User: Methionine stands out at this site on a copper(I)-binding protein from Sulfuricellaceae, recurring along the strands among histidines and charged residues. How does my minibinder meet that surface?

Target: MLCTLLFSGSNALAKSDNLTVSKAWVRATVPGQEVSGAFMDLTSKTNARLIKAESPVAEIVEIHSMSMQNGVMNMREIKELDLPAGKTIQLAPGGFHIMLINLSKQLKAGDSIPIKLTIKEAGNTDSVISIDAKVK

Starting binder: DLREILEEILESADPNDPNSIKIYEIYVQIADVVEKGIDRDEVIDILRQLWALYEQAPKLTSKQKRIIEKLMIKASKLLNQ

Structure prediction before any mutation:
């Protein structure tokens, strides 16, 4: 049984039978905080790349990697995240994740946040998958 | 507002803690933006730095986490001016 976190936008998942998105969630914000992060597990049946993320709740949405330099965690925007066939890639706190910048509203626990992912597959074909992420 | 945040930063400052040093450096960037005039790209970069620290929750004290939240709120307000 698929996780309910794959719900909203399920038609996009059906069009891209090769991608499973699970455990999608977004960190709740305090009033006045207009930045947050989205997290999820991505599994692609074929070699693919995550190349874009979008959400109507944020003006700017970026895919980020984390690294340690001189004892401090640094975050760097990346243009693409590789999704090797058959491997689950985790976007988790302290690792790869999606940053939401300039939020149009406070994100309250229990809210459902639509996120649109653009995946580039072999042959340079783009596909778009829409998901809902629960705010926690 | 910025003065109060600086006081909290200095009260919890640890020169041997890289996160403590980074928090102060980001505070200085915010103060500079307020003084010199707001550049949207600089404010977004400040927010990226703050979010990166915030994601390090296992290494942050509760006080540092609250300070970072206050800085994110301040930078968010600057972004929408």

Advisor: All structures and binding outcomes here are computational predictions, not experimental measurements. The binder's helix 3 lies across the target's strands, with Arg40 and Arg48 pairing with glutamates and Trp51 covering a broad patch. Helix 4 mainly meets the target's loops, from Val30 to Glu34 and at Asn102.

User: Is the binder variant p.Arg48Met predicted to strengthen or weaken binding?

Advisor: It is predicted to weaken it greatly. Arg48 forms a salt bridge with target Glu62 and rests against His64 and Met99. Methionine keeps a long chain but lacks the charge, a plausible cause, though the variant has no reliable pose to inspect.

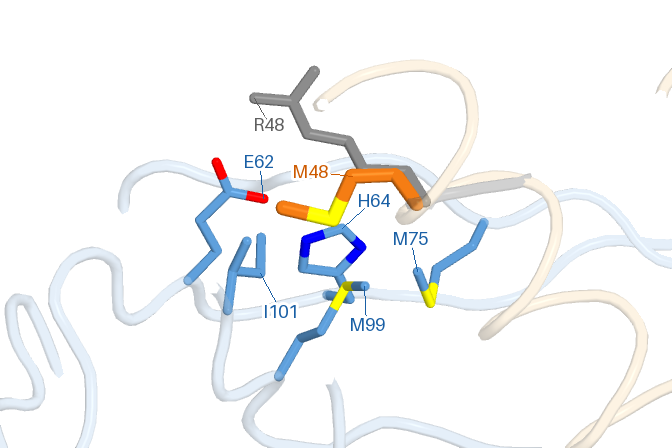
The p.Arg48Met variant is overlaid on the earlier pose, with the old side chain gray, the new one orange, and target residues including Glu62, His64 and Met99 blue. In every panel, a dashed line is a polar contact in that particular model; only those that persist from model to model count as bonds in the text.

User: Predict the consequence of p.Ile44Phe+p.Leu47Tyr for target engagement.

Advisor: Much weaker engagement is expected. On helix 3, Ile44 touches target Ile60 and Leu47 touches target Val35. The variant cannot be placed with confidence. Aromatic rings may be too bulky here, but neither substitution is tested alone.

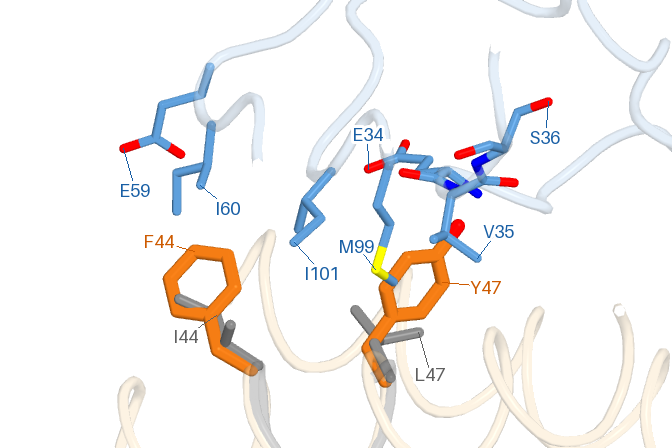
The p.Ile44Phe+p.Leu47Tyr variant is overlaid on the earlier pose near target Val35 and Ile60.

User: How's binding affected by p.Pro18Asn+p.Met72Trp?

Advisor: Very negatively, in the prediction. Position 18, on helix 2, has no steady target contact with either residue. On helix 4, Met72 touches target Gln33 and Val35, whereas tryptophan keeps only Gln33. Binder Asn80 also loses its hydrogen bond to target Glu34. A rigid ring may fit less well than flexible methionine, although losing the proline could matter too.

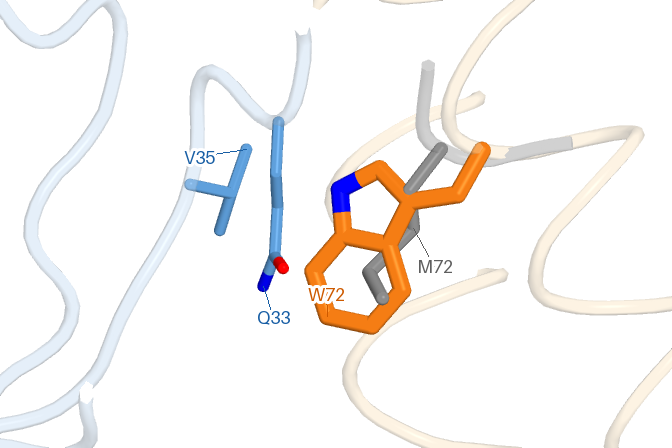
The p.Met72Trp substitution is shown with target Gln33 and Val35.

User: Would ordering p.Arg40Ile give me a better binder than I have now?

Advisor: No, a worse one is predicted. Arg40 forms a salt bridge with target Glu59, while isoleucine makes no lasting contact, probably because it is short and uncharged.

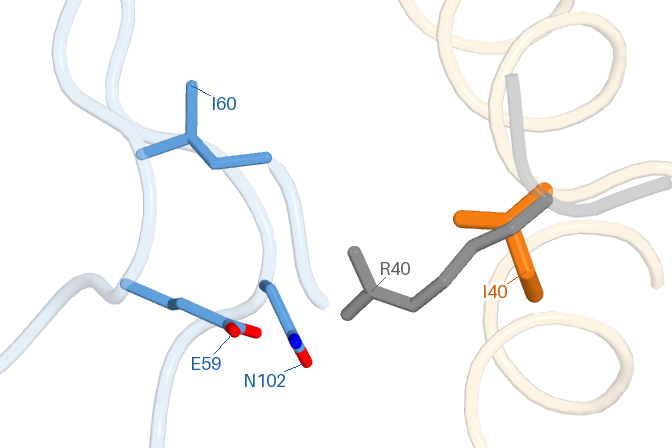
The p.Arg40Ile substitution is shown with target Glu59, Ile60 and Asn102.

User: How should p.Gln56Met+p.Asn80His rank against the best design so far, still the starting one?

Advisor: Above it in predicted binding, so both substitutions carry forward. On helix 3, Gln56 touches only target Met73, while methionine also reaches Met66, Met75, Gly94 and His97. A flexible nonpolar chain plausibly suits that methionine-rich patch. On helix 4, His80 keeps the hydrogen bond to target Glu34 and leans against it, but gives up the bond to Asn102. Either substitution could supply the gain.

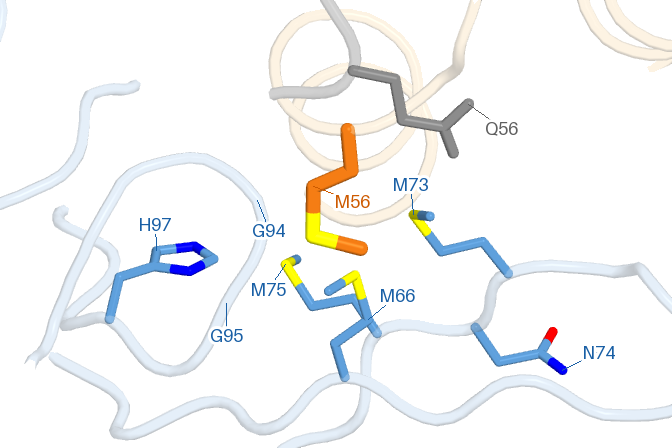
The p.Gln56Met substitution is shown with target Met66, Met73, Met75 and His97.

User: Is p.Glu55Gln+p.Met56Gln predicted to strengthen or weaken binding?

Advisor: Neither; predicted binding stays about the same, and the pair is not kept. On helix 3, Gln55 trades a salt bridge with target Arg27 for contact with Met66, and Gln56 retreats to target Met73. New contacts elsewhere, including binder Lys22 against target Val72, may compensate.

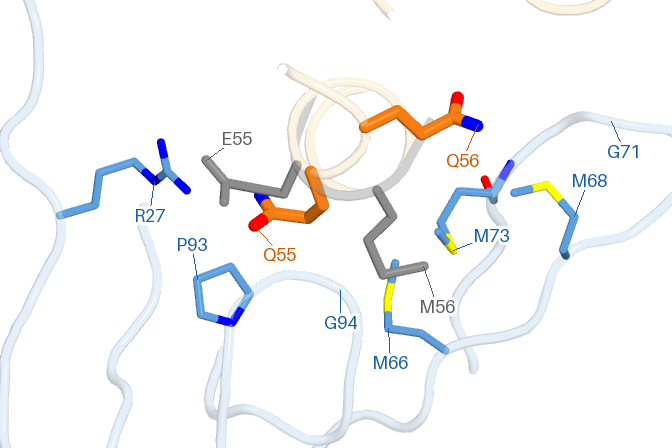
The p.Glu55Gln+p.Met56Gln pair is shown with target Arg27, Met66 and Met73.

User: What does p.Ala52Val+p.Met56Lys do to target engagement?

Advisor: It is predicted to weaken it. The binder adopts a different pose. Position 52, on helix 3, moves from target Met75 to Val35 and Ile101, while Lys56 leaves the methionine patch for a salt bridge with target Glu62. That patch may accommodate a charge poorly, though valine could also drive the shift.

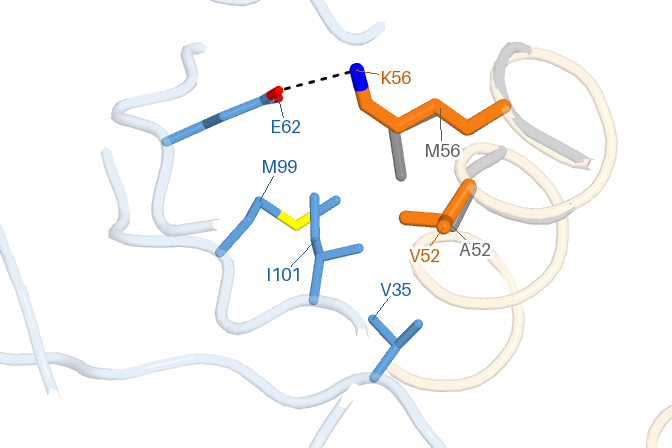
The p.Ala52Val+p.Met56Lys pair is shown near target Val35, Glu62 and Ile101, with the old binder overlaid on the new pose.

User: How's binding affected by p.Glu55Pro+p.Leu79Phe?

Advisor: Negatively, as modelled. Pro55 touches target Met66 and Gly94 but loses the Arg27 salt bridge, and binder Met56 slips off much of its patch. On helix 4, Phe79 meets target Asn102 just as leucine does. The lost charge and proline's tendency to distort helices are both plausible causes.

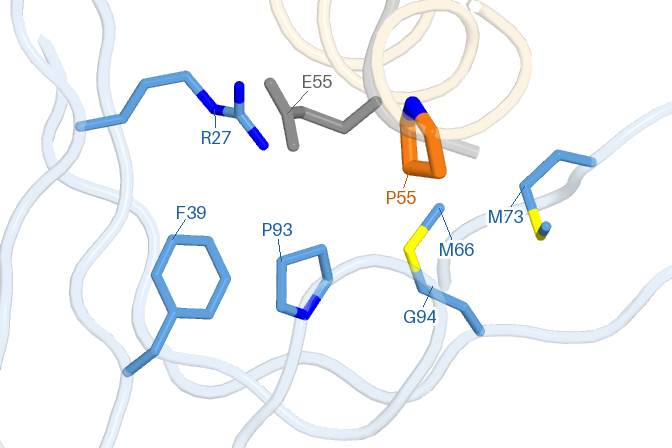
The p.Glu55Pro substitution is shown with target Arg27, Met66 and Gly94.

User: Would ordering p.Arg48Val+p.Glu69Asn give me a better binder?

Advisor: No, a far worse one is predicted. No dependable pose emerges. Glu69, on helix 4, only grazes target Val30, so the likelier cause is again the loss of Arg48 and its pairing with target Glu62.

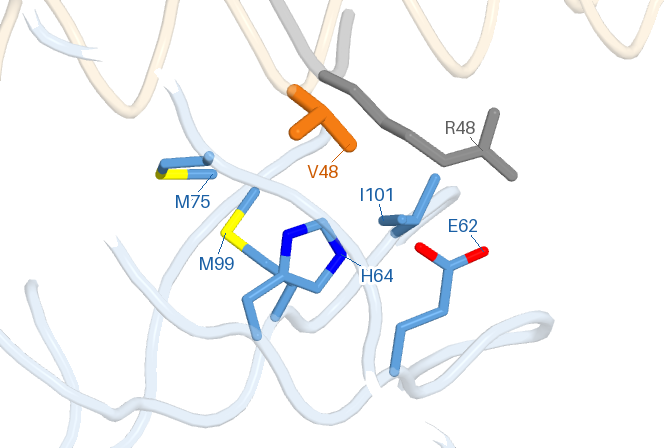
The p.Arg48Val substitution is shown with target Glu62, His64 and Met99.

User: Where does p.Trp51Leu+p.Lys59Leu rank against the best design so far?

Advisor: Above it in predicted binding, and both substitutions are kept. Leu51 retains tryptophan's contacts with target Val35, Ser36 and Met99, but gives up Arg27, Gly37, Met75 and a hydrogen bond to His97. Binder loop position 59 has no steady target contact before or after. The contacts do not explain the gain, and neither substitution can claim it alone.

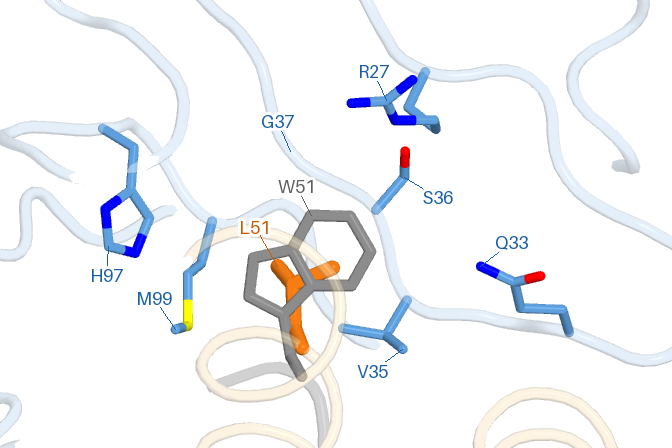
The p.Trp51Leu substitution is shown with target Val35, Ser36, His97 and Met99.

User: Is p.Ile73Phe+p.Leu79Ser predicted to strengthen or weaken binding?

Advisor: It is predicted to weaken it sharply. On helix 4, Ile73 sits against target Val30, Gly32 and Gln33, but phenylalanine keeps only Gly32. Ser79 merely brushes target Glu34 and Asn102, where leucine rests on Asn102. Both changes may loosen this helix's hold on the loops.

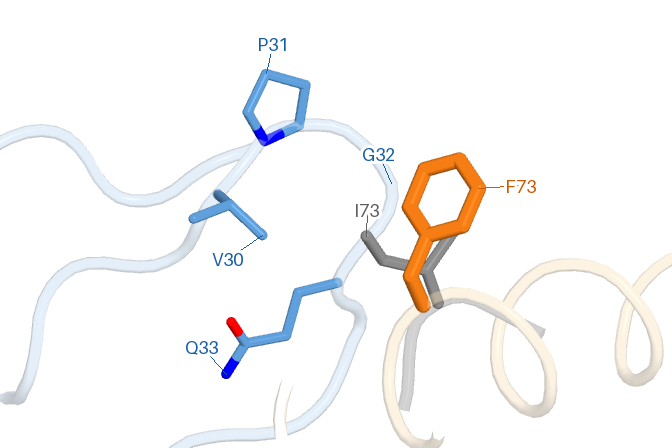
The p.Ile73Phe substitution is shown with target Val30, Gly32 and Gln33.

User: Predict the consequence of p.Leu51Asn+p.Ala52Trp for engagement.

Advisor: Much weaker engagement is expected. Asn51 keeps leucine's partners and adds a hydrogen bond to target Arg27, while Trp52 touches target Met75 as alanine does, so these contacts explain little. Burying a polar amide against target Val35 and Met99 may be costly, and tryptophan may crowd the interface.

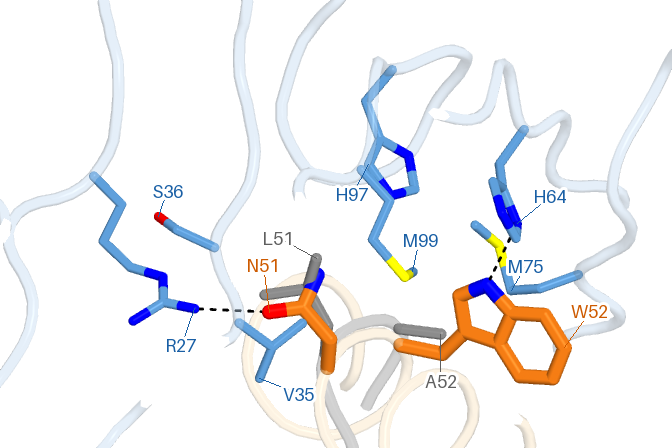
The p.Leu51Asn+p.Ala52Trp pair is shown with target Arg27, Val35, Met75 and Met99.

User: How's binding affected by p.Leu51Gln+p.Glu55Lys?

Advisor: Very negatively, by prediction. The variant has no trustworthy pose. Judging from the earlier one, glutamine would bring a polar group to target Val35 and Met99, and lysine would replace the salt bridge to target Arg27 with a like charge.

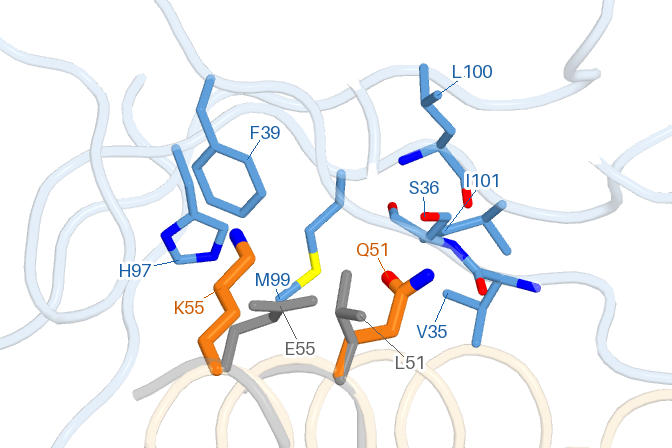
The p.Leu51Gln+p.Glu55Lys variant is overlaid on the earlier pose near target Val35, Phe39 and Met99.

User: Would p.Arg40Pro+p.Ala57Thr be a better binder to order?

Advisor: No, it is predicted to be worse. Pro40 loses the salt bridge to target Glu59, echoing the isoleucine variant. In the binder's loop, Ala57 touches target Met73, whereas threonine only skims Arg27. Binder Met56 also loses target Pro93, Gly94 and His97, so the cost may be shared.

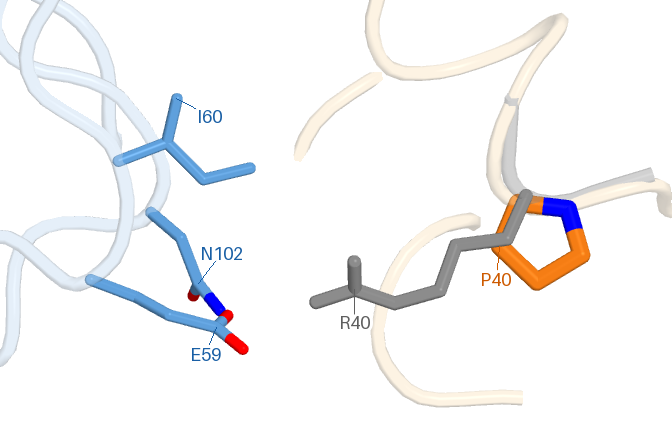
The p.Arg40Pro substitution is shown with target Glu59, Ile60 and Asn102.

User: How should p.Arg48Thr+p.Ala52Met rank against the best design so far?

Advisor: Far below it in predicted binding. Thr48 still touches target His64, Met75 and Met99 but loses Glu62, while Met52 adds target His97 to its Met75 contact. Packing apparently cannot replace the salt bridge, although extra bulk at binder position 52 may also hurt.

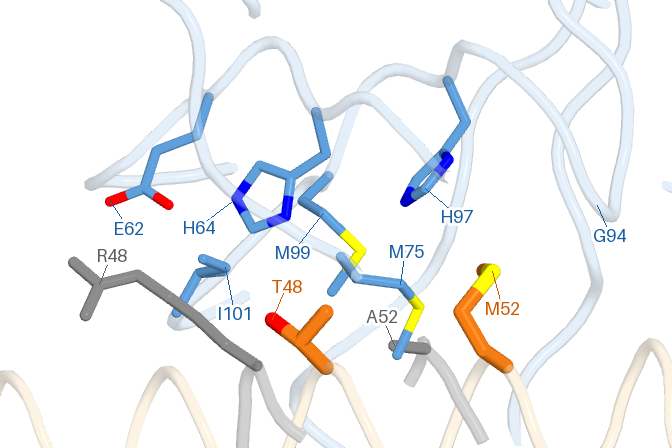
The p.Arg48Thr+p.Ala52Met pair is shown with target Glu62, His64, Met75 and His97.

User: Is p.Glu69Pro predicted to strengthen or weaken binding?

Advisor: Neither; predicted binding is about level, so Glu69 stays. Glutamate lies against target Val30, while proline only grazes Val30 and Gln33. That contact seems to contribute little.

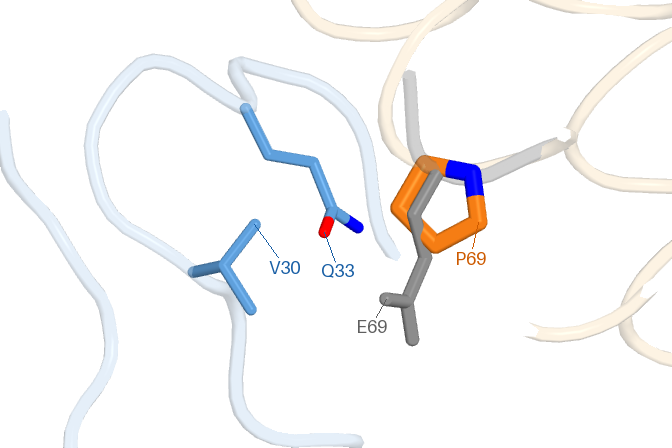
The p.Glu69Pro substitution is shown with target Val30 and Gln33.

User: Predict the consequence of p.Arg40Tyr+p.Ala52Asp for engagement.

Advisor: Weaker engagement is expected. Tyr40 replaces the salt bridge with hydrogen bonds to target Glu59 and Asn102. Asp52 keeps target Met75 and adds hydrogen bonds to His64 and His97. These bonds may not repay losing an ion pair and stripping water from aspartate.

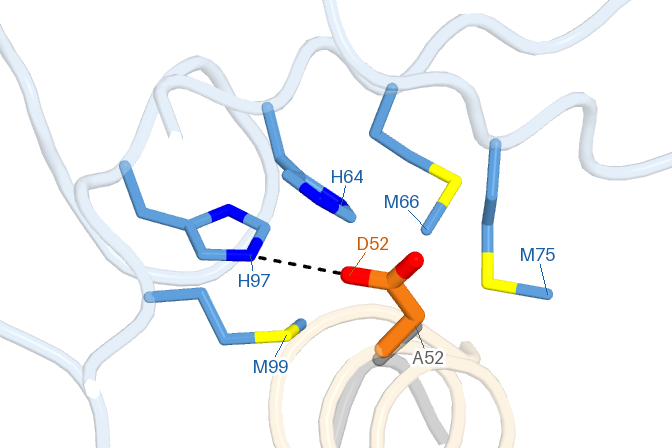
The p.Ala52Asp substitution is shown with target His64, Met75 and His97.

User: How's binding affected by p.Glu55Gln alone?

Advisor: Negatively, in the prediction. Glutamine keeps target Phe39 and gains a hydrogen bond to His97, but loses the Arg27 salt bridge, and binder Met56 shifts its contacts. The charge appears useful here. The earlier variant containing this substitution comes out level, so its value may depend on neighbouring residues.

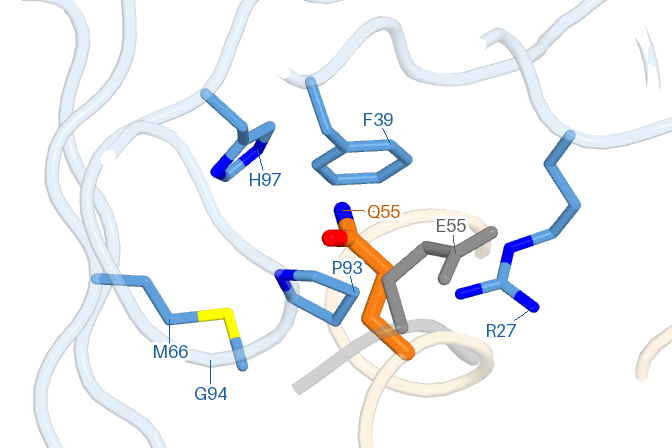
The p.Glu55Gln substitution is shown with target Arg27, Phe39 and His97.

User: Would ordering p.Ile73Val give me a better binder than I have now?

Advisor: Yes, a better one is predicted, and the substitution is kept. Valine stays against target Gly32 and Gln33 while letting go of Val30. The smaller branched chain may sit more comfortably against this loop, though the contacts alone do not explain the gain.

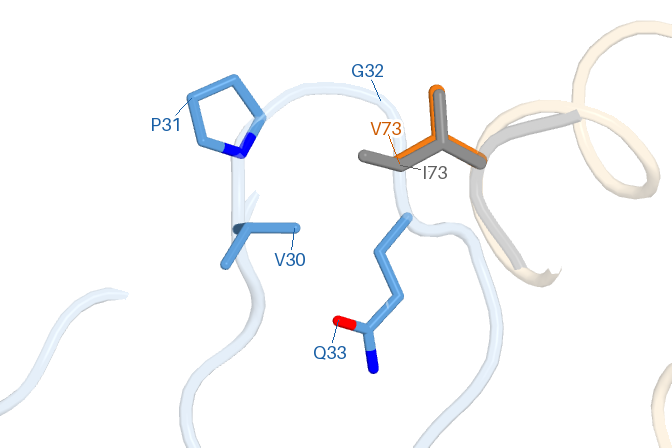
The p.Ile73Val substitution is shown with target Val30, Gly32 and Gln33.

User: Which design is best overall?

Advisor: The one carrying p.Trp51Leu+p.Gln56Met+p.Lys59Leu+p.Ile73Val+p.Asn80His, which is predicted to bind far better than the start and has a confidently modelled interface.

Its sequence is: DLREILEEILESADPNDPNSIKIYEIYVQIADVVEKGIDRDEVIDILRQLLALYEMAPLLTSKQKRIIEKLMVKASKLLHQ

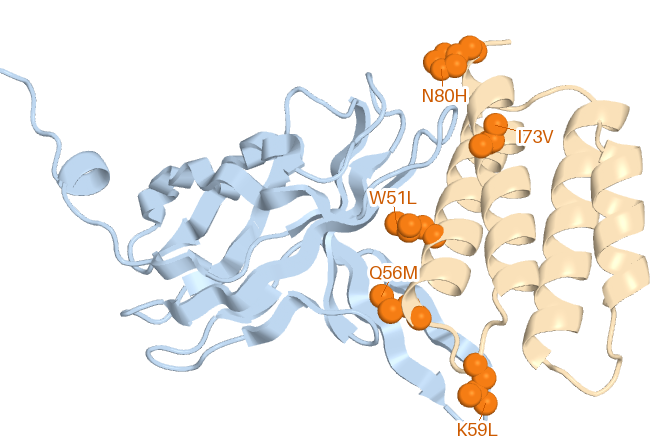
The whole final complex is shown with the target pale blue, the binder pale orange, and side chains that differ from the start as orange spheres.

User: What does this target want from a binder?

Advisor: The predictions favor a nonpolar contact face supported by matched charges. On binder helix 3, Arg48 pairs with target Glu62, Arg40 with target Glu59, and Glu55 with target Arg27. Arg48 looks the most important, since every variant replacing it fares far worse.

Among those charges, the predictions favor aliphatic side chains: Ile44 against target Ile60 and Ile101, Leu47 and Leu51 around target Val35, a small Ala52, and flexible Met56 beside target Met66 and His97. On helix 4, they favor Met72 and compact Val73 near target Gln33, Leu79 against target Asn102, and hydrogen bonds from Ser76 and His80 to target Glu34. Leu51, Met56, Leu59 and His80 arrive in pairs, so their individual value is uncertain.

The predictions argue against removing the salt bridges, placing polar residues at binder position 51, adding bulk or charge at 52, or introducing aromatic rings at 44, 47, 72 and 73, though much of that evidence also comes from paired substitutions. Overall, they favor side chains of fitting size and charge over ones that simply add contacts or hydrogen bonds.